The target is the cobalamin biosynthesis protein CbiX from an unclassified Candidatus Omnitrophota organism, or possibly one domain of it: MKHFLVVSHGSRSPKTKQEMTALVAKLKEKVRSGQVSYAFLEIESPSIPQAVDNSVKEGAAEIVLVLNFLNPGRHVDEDVPRIVQEAQKKYPKVSFRITQPVGQHSKIVDLFLDMM

The starting design is a 69-residue minibinder: GGVIVDDGRDGDLHYFRFIPVDPAEAPFRFRFDARTGRLRQLTARRTRAAREGFRAILRFIRRQPELRQ

In silico complex, binder last:
Amino acid sequence: MKHFLVVSHGSRSPKTKQEMTALVAKLKEKVRSGQVSYAFLEIESPSIPQAVDNSVKEGAAEIVLVLNFLNPGRHVDEDVPRIVQEAQKKYPKVSFRITQPVGQHSKIVDLFLDMM
Amino acid sequence: GGVIVDDGRDGDLHYFRFIPVDPAEAPFRFRFDARTGRLRQLTARRTRAAREGFRAILRFIRRQPELRQ
């Protein structure tokens, strides 16, 4: 079973979790198979390790971390990969994949044009 | 075991990293050419972890409808 974790920074604002809840709900409507949840790198729960643990408890054989960041940087290049490497040690039979940040996707230019 | 990182694309060229479970092993980098269907290791080191990464990424690619030609 495939599980998608939408990863965001986290913030002290309750609006951040509300926005992620809404995004995940919309993704669930369109995903053909698999589970969709969110996780936070900092501040808010669930953390990435907590979300991974929950996914495994629900029977995930494959976990994909979908990076809700505009740009690369220390979080994308170092922090998230290090956290996921530790998760791979904990769950050696689970397949882990990390996407590029959403802001680096080839469709980002089309999105900006639609908003202009 | 290890983690596959999608490093994006440039046209038909798709880039990946494989991060081995062993933290002493530096990541291995790969390029998949969607026109030819060929996966190439870019990192010079040839180890068991590199071969594991190659196979893991190839399995992942075979499961992606948009990369099947």

The site is a target strand carrying F96, R97 and I98, together with a neighboring helix. The binder's first strand pairs with the target through backbone hydrogen bonds from I4 and D6, while its V3 and V5 side chains rest on target I98. Binder I19, P20 and V21 meet the target helix at Q85, Q88 and K89. On the binder's helix, F60 lies against target R97, and R63 sits by target K2 and E62.

All structures and binding effects here are computed rather than measured, and reflect how a structure prediction model judges the interface.

## Mutant 1: G1Y+V5H

Binder G1 only grazes target Q88, while V5 rests on target I98. The binder with G1Y+V5H should bind the target far less avidly than the starting design. The model cannot place it reliably. A polar ring may suit the hydrophobic contact at position 5 poorly, but the two mutations are not separated, and neither is kept.

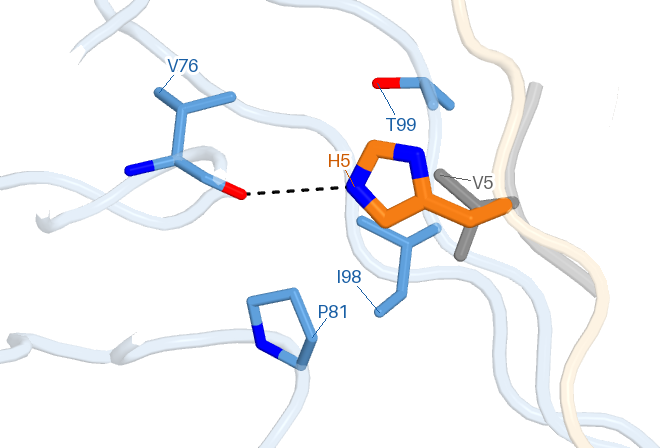
V5H is shown near target V76, P81, I98 and T99, with the old side chain gray, the new one orange and target residues blue. Each close-up shows one of several predicted models, with close polar atoms joined by dashes; some don't hold up in repeat predictions, and the text doesn't count them.

## Mutant 2: P23D

P23, in a binder loop, makes only glancing contact with target Q85. With P23D, the prediction is tighter binding. The aspartate hydrogen-bonds to Q85 and forms a salt bridge with target K89, gains that seem to outweigh the nearby negative charge of target E86. P23D is carried forward.

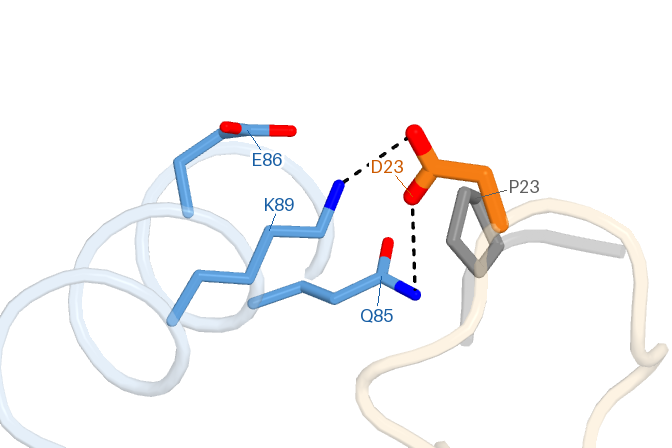
P23D is shown with target Q85, E86 and K89.

## Mutant 3: V5Y+F60Q

Binder V5 and F60 lie against target I98 and R97, respectively. The V5Y+F60Q variant is expected to bind much worse than the best design so far. No dependable bound arrangement emerges. Either mutation could disrupt packing, one by adding bulk and the other by removing a nonpolar surface, and both are dropped.

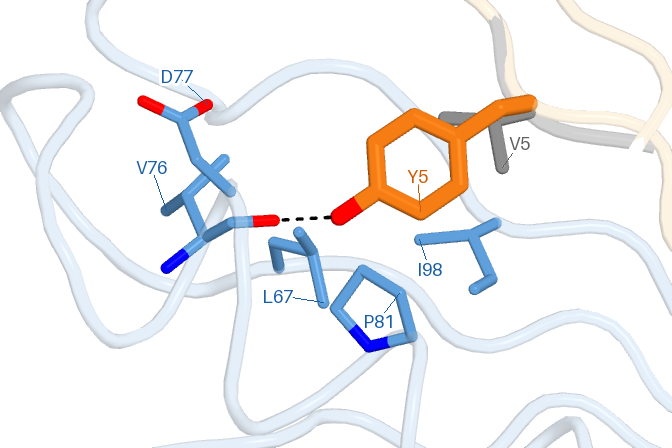
V5Y is shown with target L67, V76, D77, P81 and I98.

## Mutant 4: Q64H+R68F

Near the binder's C-terminus, Q64 brushes target K2 and R68 has no lasting target contact. The binder with Q64H+R68F should bind more avidly than the best design so far. H64 hydrogen-bonds to K2, and binder R63 no longer holds its positive charge close to that lysine. F68 finds no steady partner, so the changes around K2 are the likelier explanation, although neither mutation is tested alone. Both are kept.

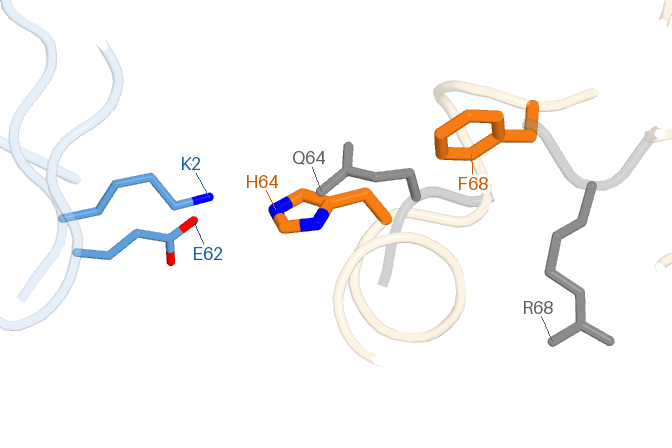
Q64H+R68F is shown with target K2 and E62.

## Mutant 5: I4M+D6E+D23W

Binder I4 pairs with the backbone of target F96 and I98, and D6 with that of I98 and Q100. Binder D23 makes polar contacts with target Q85 and K89. For this combination, the model predicts looser binding than for the best design so far.

M4 touches target R97 and E6 forms a salt bridge with it, but the backbone bond to Q100 disappears. W23 trades a hydrogen bond and a salt bridge for simple packing, and binder H64 loses its bond to target K2. These losses may together outweigh the gains, and none of the mutations is kept.

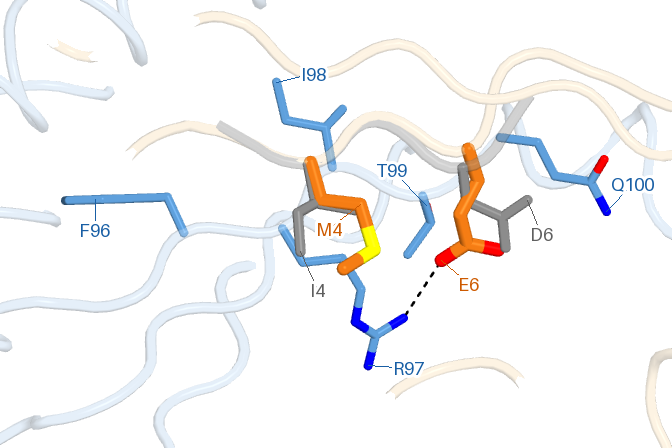
I4M+D6E is shown along target F96, R97, I98, T99 and Q100.

## Mutant 6: I4Y

Binder I4 sits in the paired strand, bonded through its backbone to target F96 and I98. The I4Y variant binds far worse than the best design so far, by the model's estimate. The tyrosine leans on target R97 and keeps the I98 bond, but the F96 bond is lost, as is the one from binder H64 to target K2. The large ring may pull the strand out of alignment, so I4 stays.

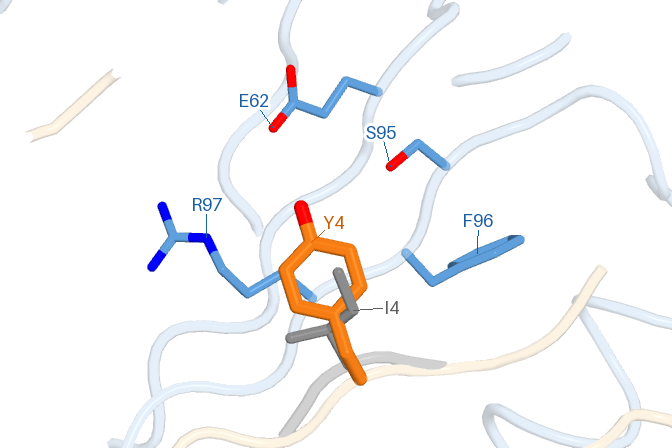
I4Y is shown with target E62, S95, F96 and R97.

## Mutant 7: V5Y

Binder V5, which sits against target I98, now changes alone. The binder with V5Y should bind much less avidly than the best design so far. The model finds no convincing placement, so this mutation is enough to upset the predicted complex without F60Q. There is probably too little room for a tyrosine, and V5 remains.

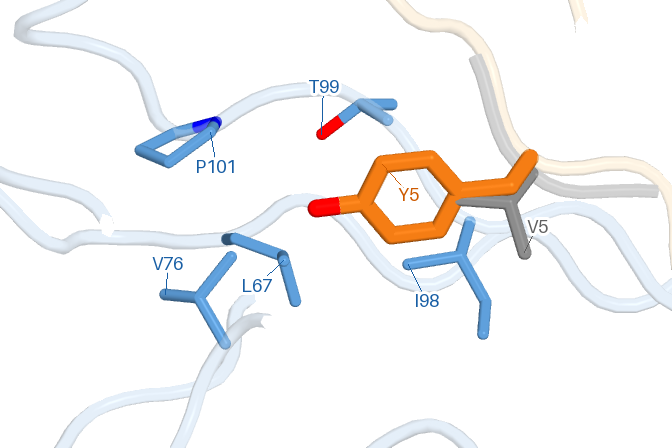
V5Y is shown with target L67, V76, I98, T99 and P101.

## Mutant 8: D6K

Binder D6 bonds to the backbone of target I98 and Q100 and touches T99. With D6K, predicted binding is far looser than for the best design so far. The backbone bonds survive, but the T99 contact goes, along with the bond from binder H64 to target K2. A long, positive side chain may fit poorly beside T99 and be repelled by target R97. The mutation is dropped.

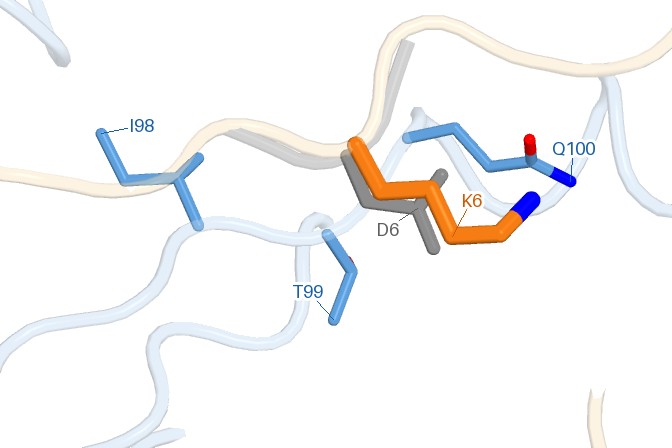
D6K is shown with target I98, T99 and Q100.

## Mutant 9: G2L

G2 begins the binder's first strand, in faint contact with target Q88 and F96. The G2L variant is expected to bind worse than the best design so far. New backbone bonds link binder L2 to target S95 and F96, and binder G1 to target Q88 and P92. However, binder V3 comes away from target I98, and V21 from target Q88 and K89. The longer pairing appears to cost more in side-chain packing than it returns, and G2 is retained.

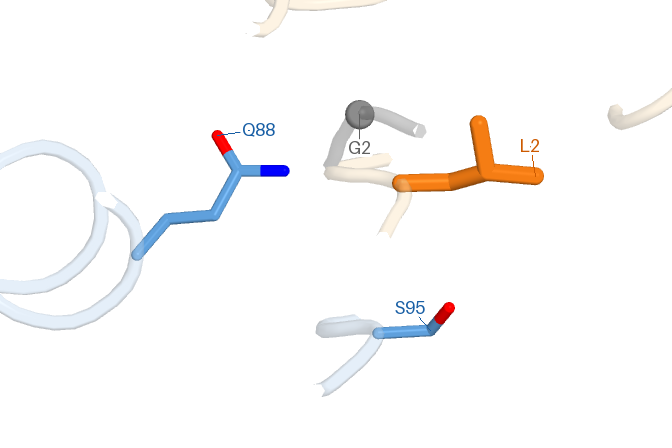
G2L is shown near target Q88 and S95, with the old binder laid onto the new pose.

## Mutant 10: R63K

In the best design so far, R63 on the binder's helix has no persistent target contact. The binder with R63K should bind about as avidly as that design. The lysine forms a salt bridge with target E62, but such a pair may bring little net benefit when water competes for both charges. R63K is not adopted.

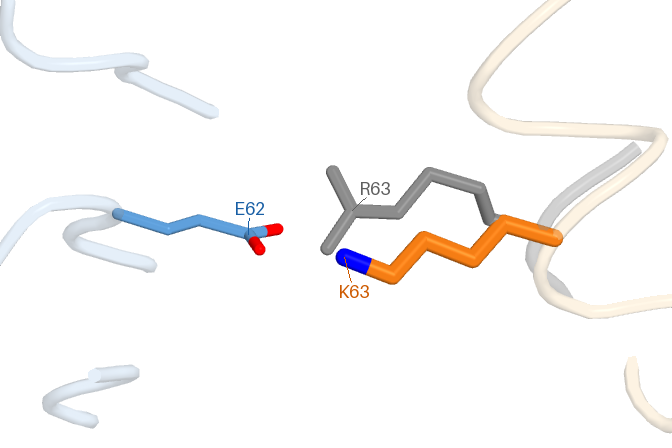
R63K is shown with target E62.

## Mutant 11: V5F+H64Q

Binder V5 contacts target I98, and H64 hydrogen-bonds to target K2. For V5F+H64Q, the prediction is much looser binding than for the best design so far. The binder has no reliable position on the target. Reverting H64 may contribute, but every mutant with a ring at position 5 has behaved this way, which points to size more than polarity. Neither mutation is kept.

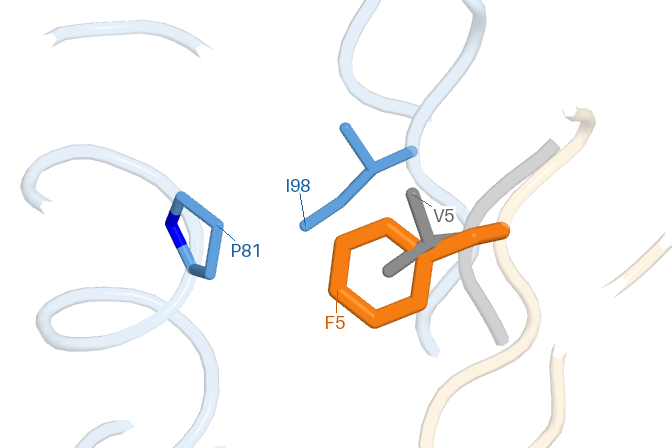
V5F is shown with target P81 and I98.

## Mutant 12: G1S+A24D+F32Y

Binder G1 skims target Q88, while A24 in a loop and F32 in the third strand have no regular target contact. The G1S+A24D+F32Y variant binds better than the best design so far, according to the model. S1 now settles against Q88, whereas D24 and Y32 gain no steady contact. The benefit could come from the serine or from indirect effects on the binder's fold or charge. All three are carried forward.

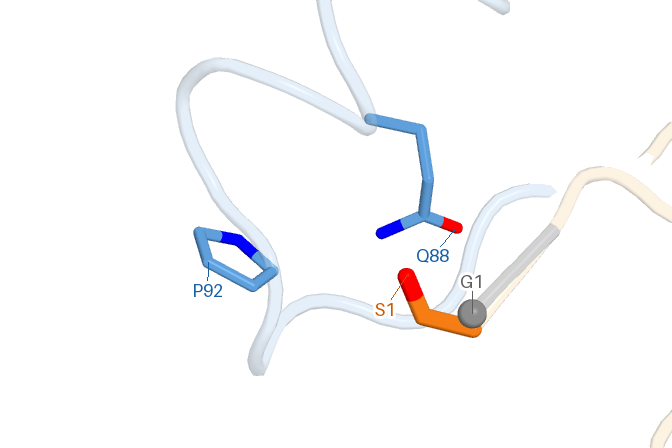
G1S is shown with target Q88 and P92.

## Mutant 13: F60M

F60 reaches from the binder's helix to target R97. The binder with F60M should bind more avidly than the best design so far. Methionine maintains that contact, while binder I4 no longer touches R97. A flexible nonpolar chain may follow the arginine's aliphatic stem better than a rigid ring, though the contacts alone do not explain the gain. F60M is kept.

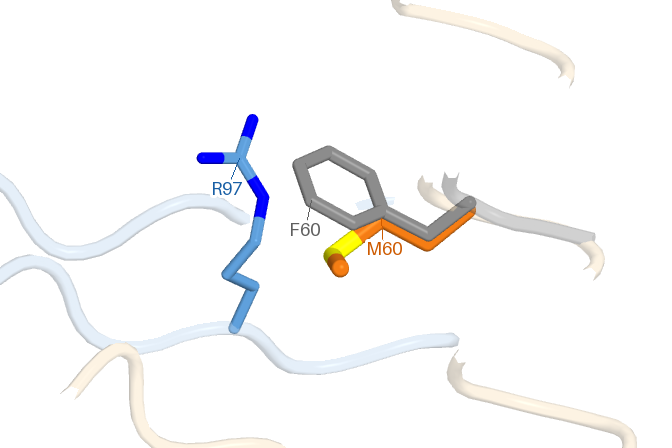
F60M is shown with target R97.

## Mutant 14: A44P

A44 lies in a binder loop with no stable contact to the target. With A44P, predicted binding is much like that of the best design so far. Proline does not engage the target either, and the loop seems to tolerate its stiffness. The design keeps A44.

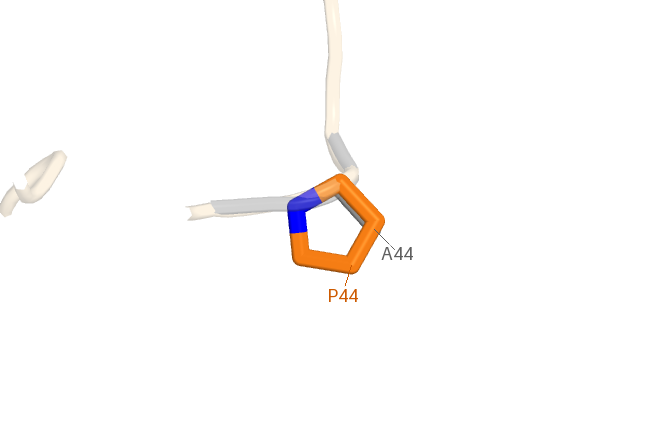
A44P is shown with no target residue near enough to draw.

## Mutant 15: D6V

Binder D6 rests on target T99 while pairing with the backbone of I98 and Q100. The D6V variant is predicted to bind worse than the best design so far. Valine preserves both backbone bonds but touches target R97 instead of T99. Taken with the lysine mutant and the less clear-cut glutamate combination, this suggests that both aspartate's short reach and its charge suit the position. D6 stays.

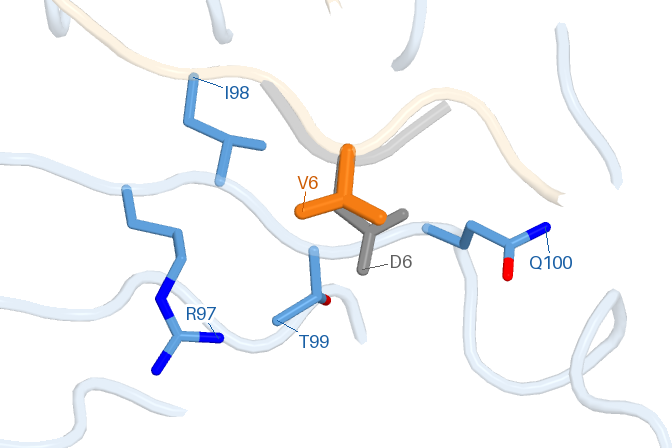
D6V is shown with target R97, I98, T99 and Q100.

## Mutant 16: I19T

I19, on the binder's second strand, lies against Q85 of the target helix. The binder with I19T should bind far less avidly than the best design so far. Threonine still touches Q85, so the contacts do not account for the drop. The smaller, more polar side chain may bury less hydrophobic surface or support the binder's sheet less well. It is not kept.

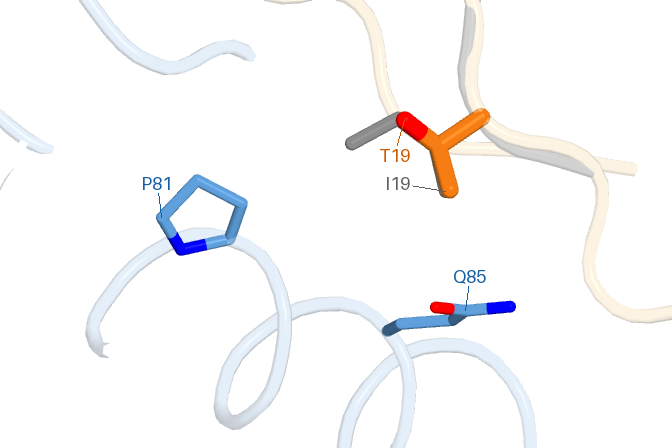
I19T is shown with target P81 and Q85.

## The final design

The best design overall is mutant 13, which carries G1S+P23D+A24D+F32Y+F60M+Q64H+R68F. It is predicted to bind far better than the starting design, and its interface is modelled with confidence.

Its sequence is: SGVIVDDGRDGDLHYFRFIPVDDDEAPFRFRYDARTGRLRQLTARRTRAAREGFRAILRMIRRHPELFQ

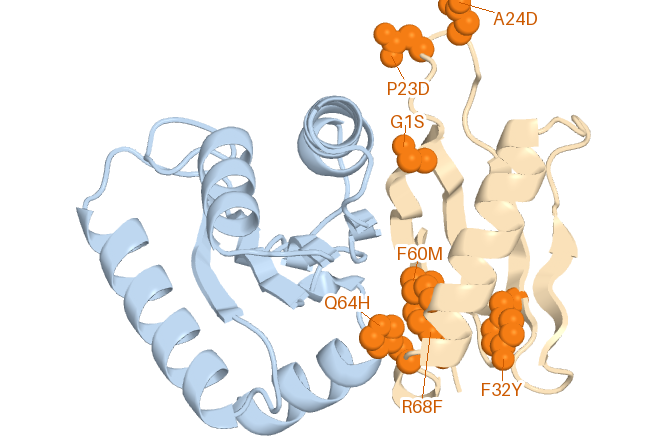
The final complex is shown with the target pale blue, the binder pale orange and side chains that differ from the start as orange spheres.

## What this target wants

The predictions favor a binder strand that pairs with target F96, I98 and Q100 through I4 and D6, with the compact hydrophobic side chains of V3 and V5 against target I98. Facing the target helix, they favor nonpolar packing from binder I19 and V21, and an aspartate at position 23 for target Q85 and K89. Methionine is preferred to phenylalanine at binder position 60, beside target R97, and a hydrogen-bond partner for target K2 at position 64 probably helps.

They argue against rings at binder positions 4 and 5, replacement of D6 (especially with lysine), leucine at position 2 and threonine at position 19. Extra hydrogen bonds or salt bridges do not by themselves ensure a predicted gain. The favored designs leave binder positions 2 to 6 intact and refine the contacts around them.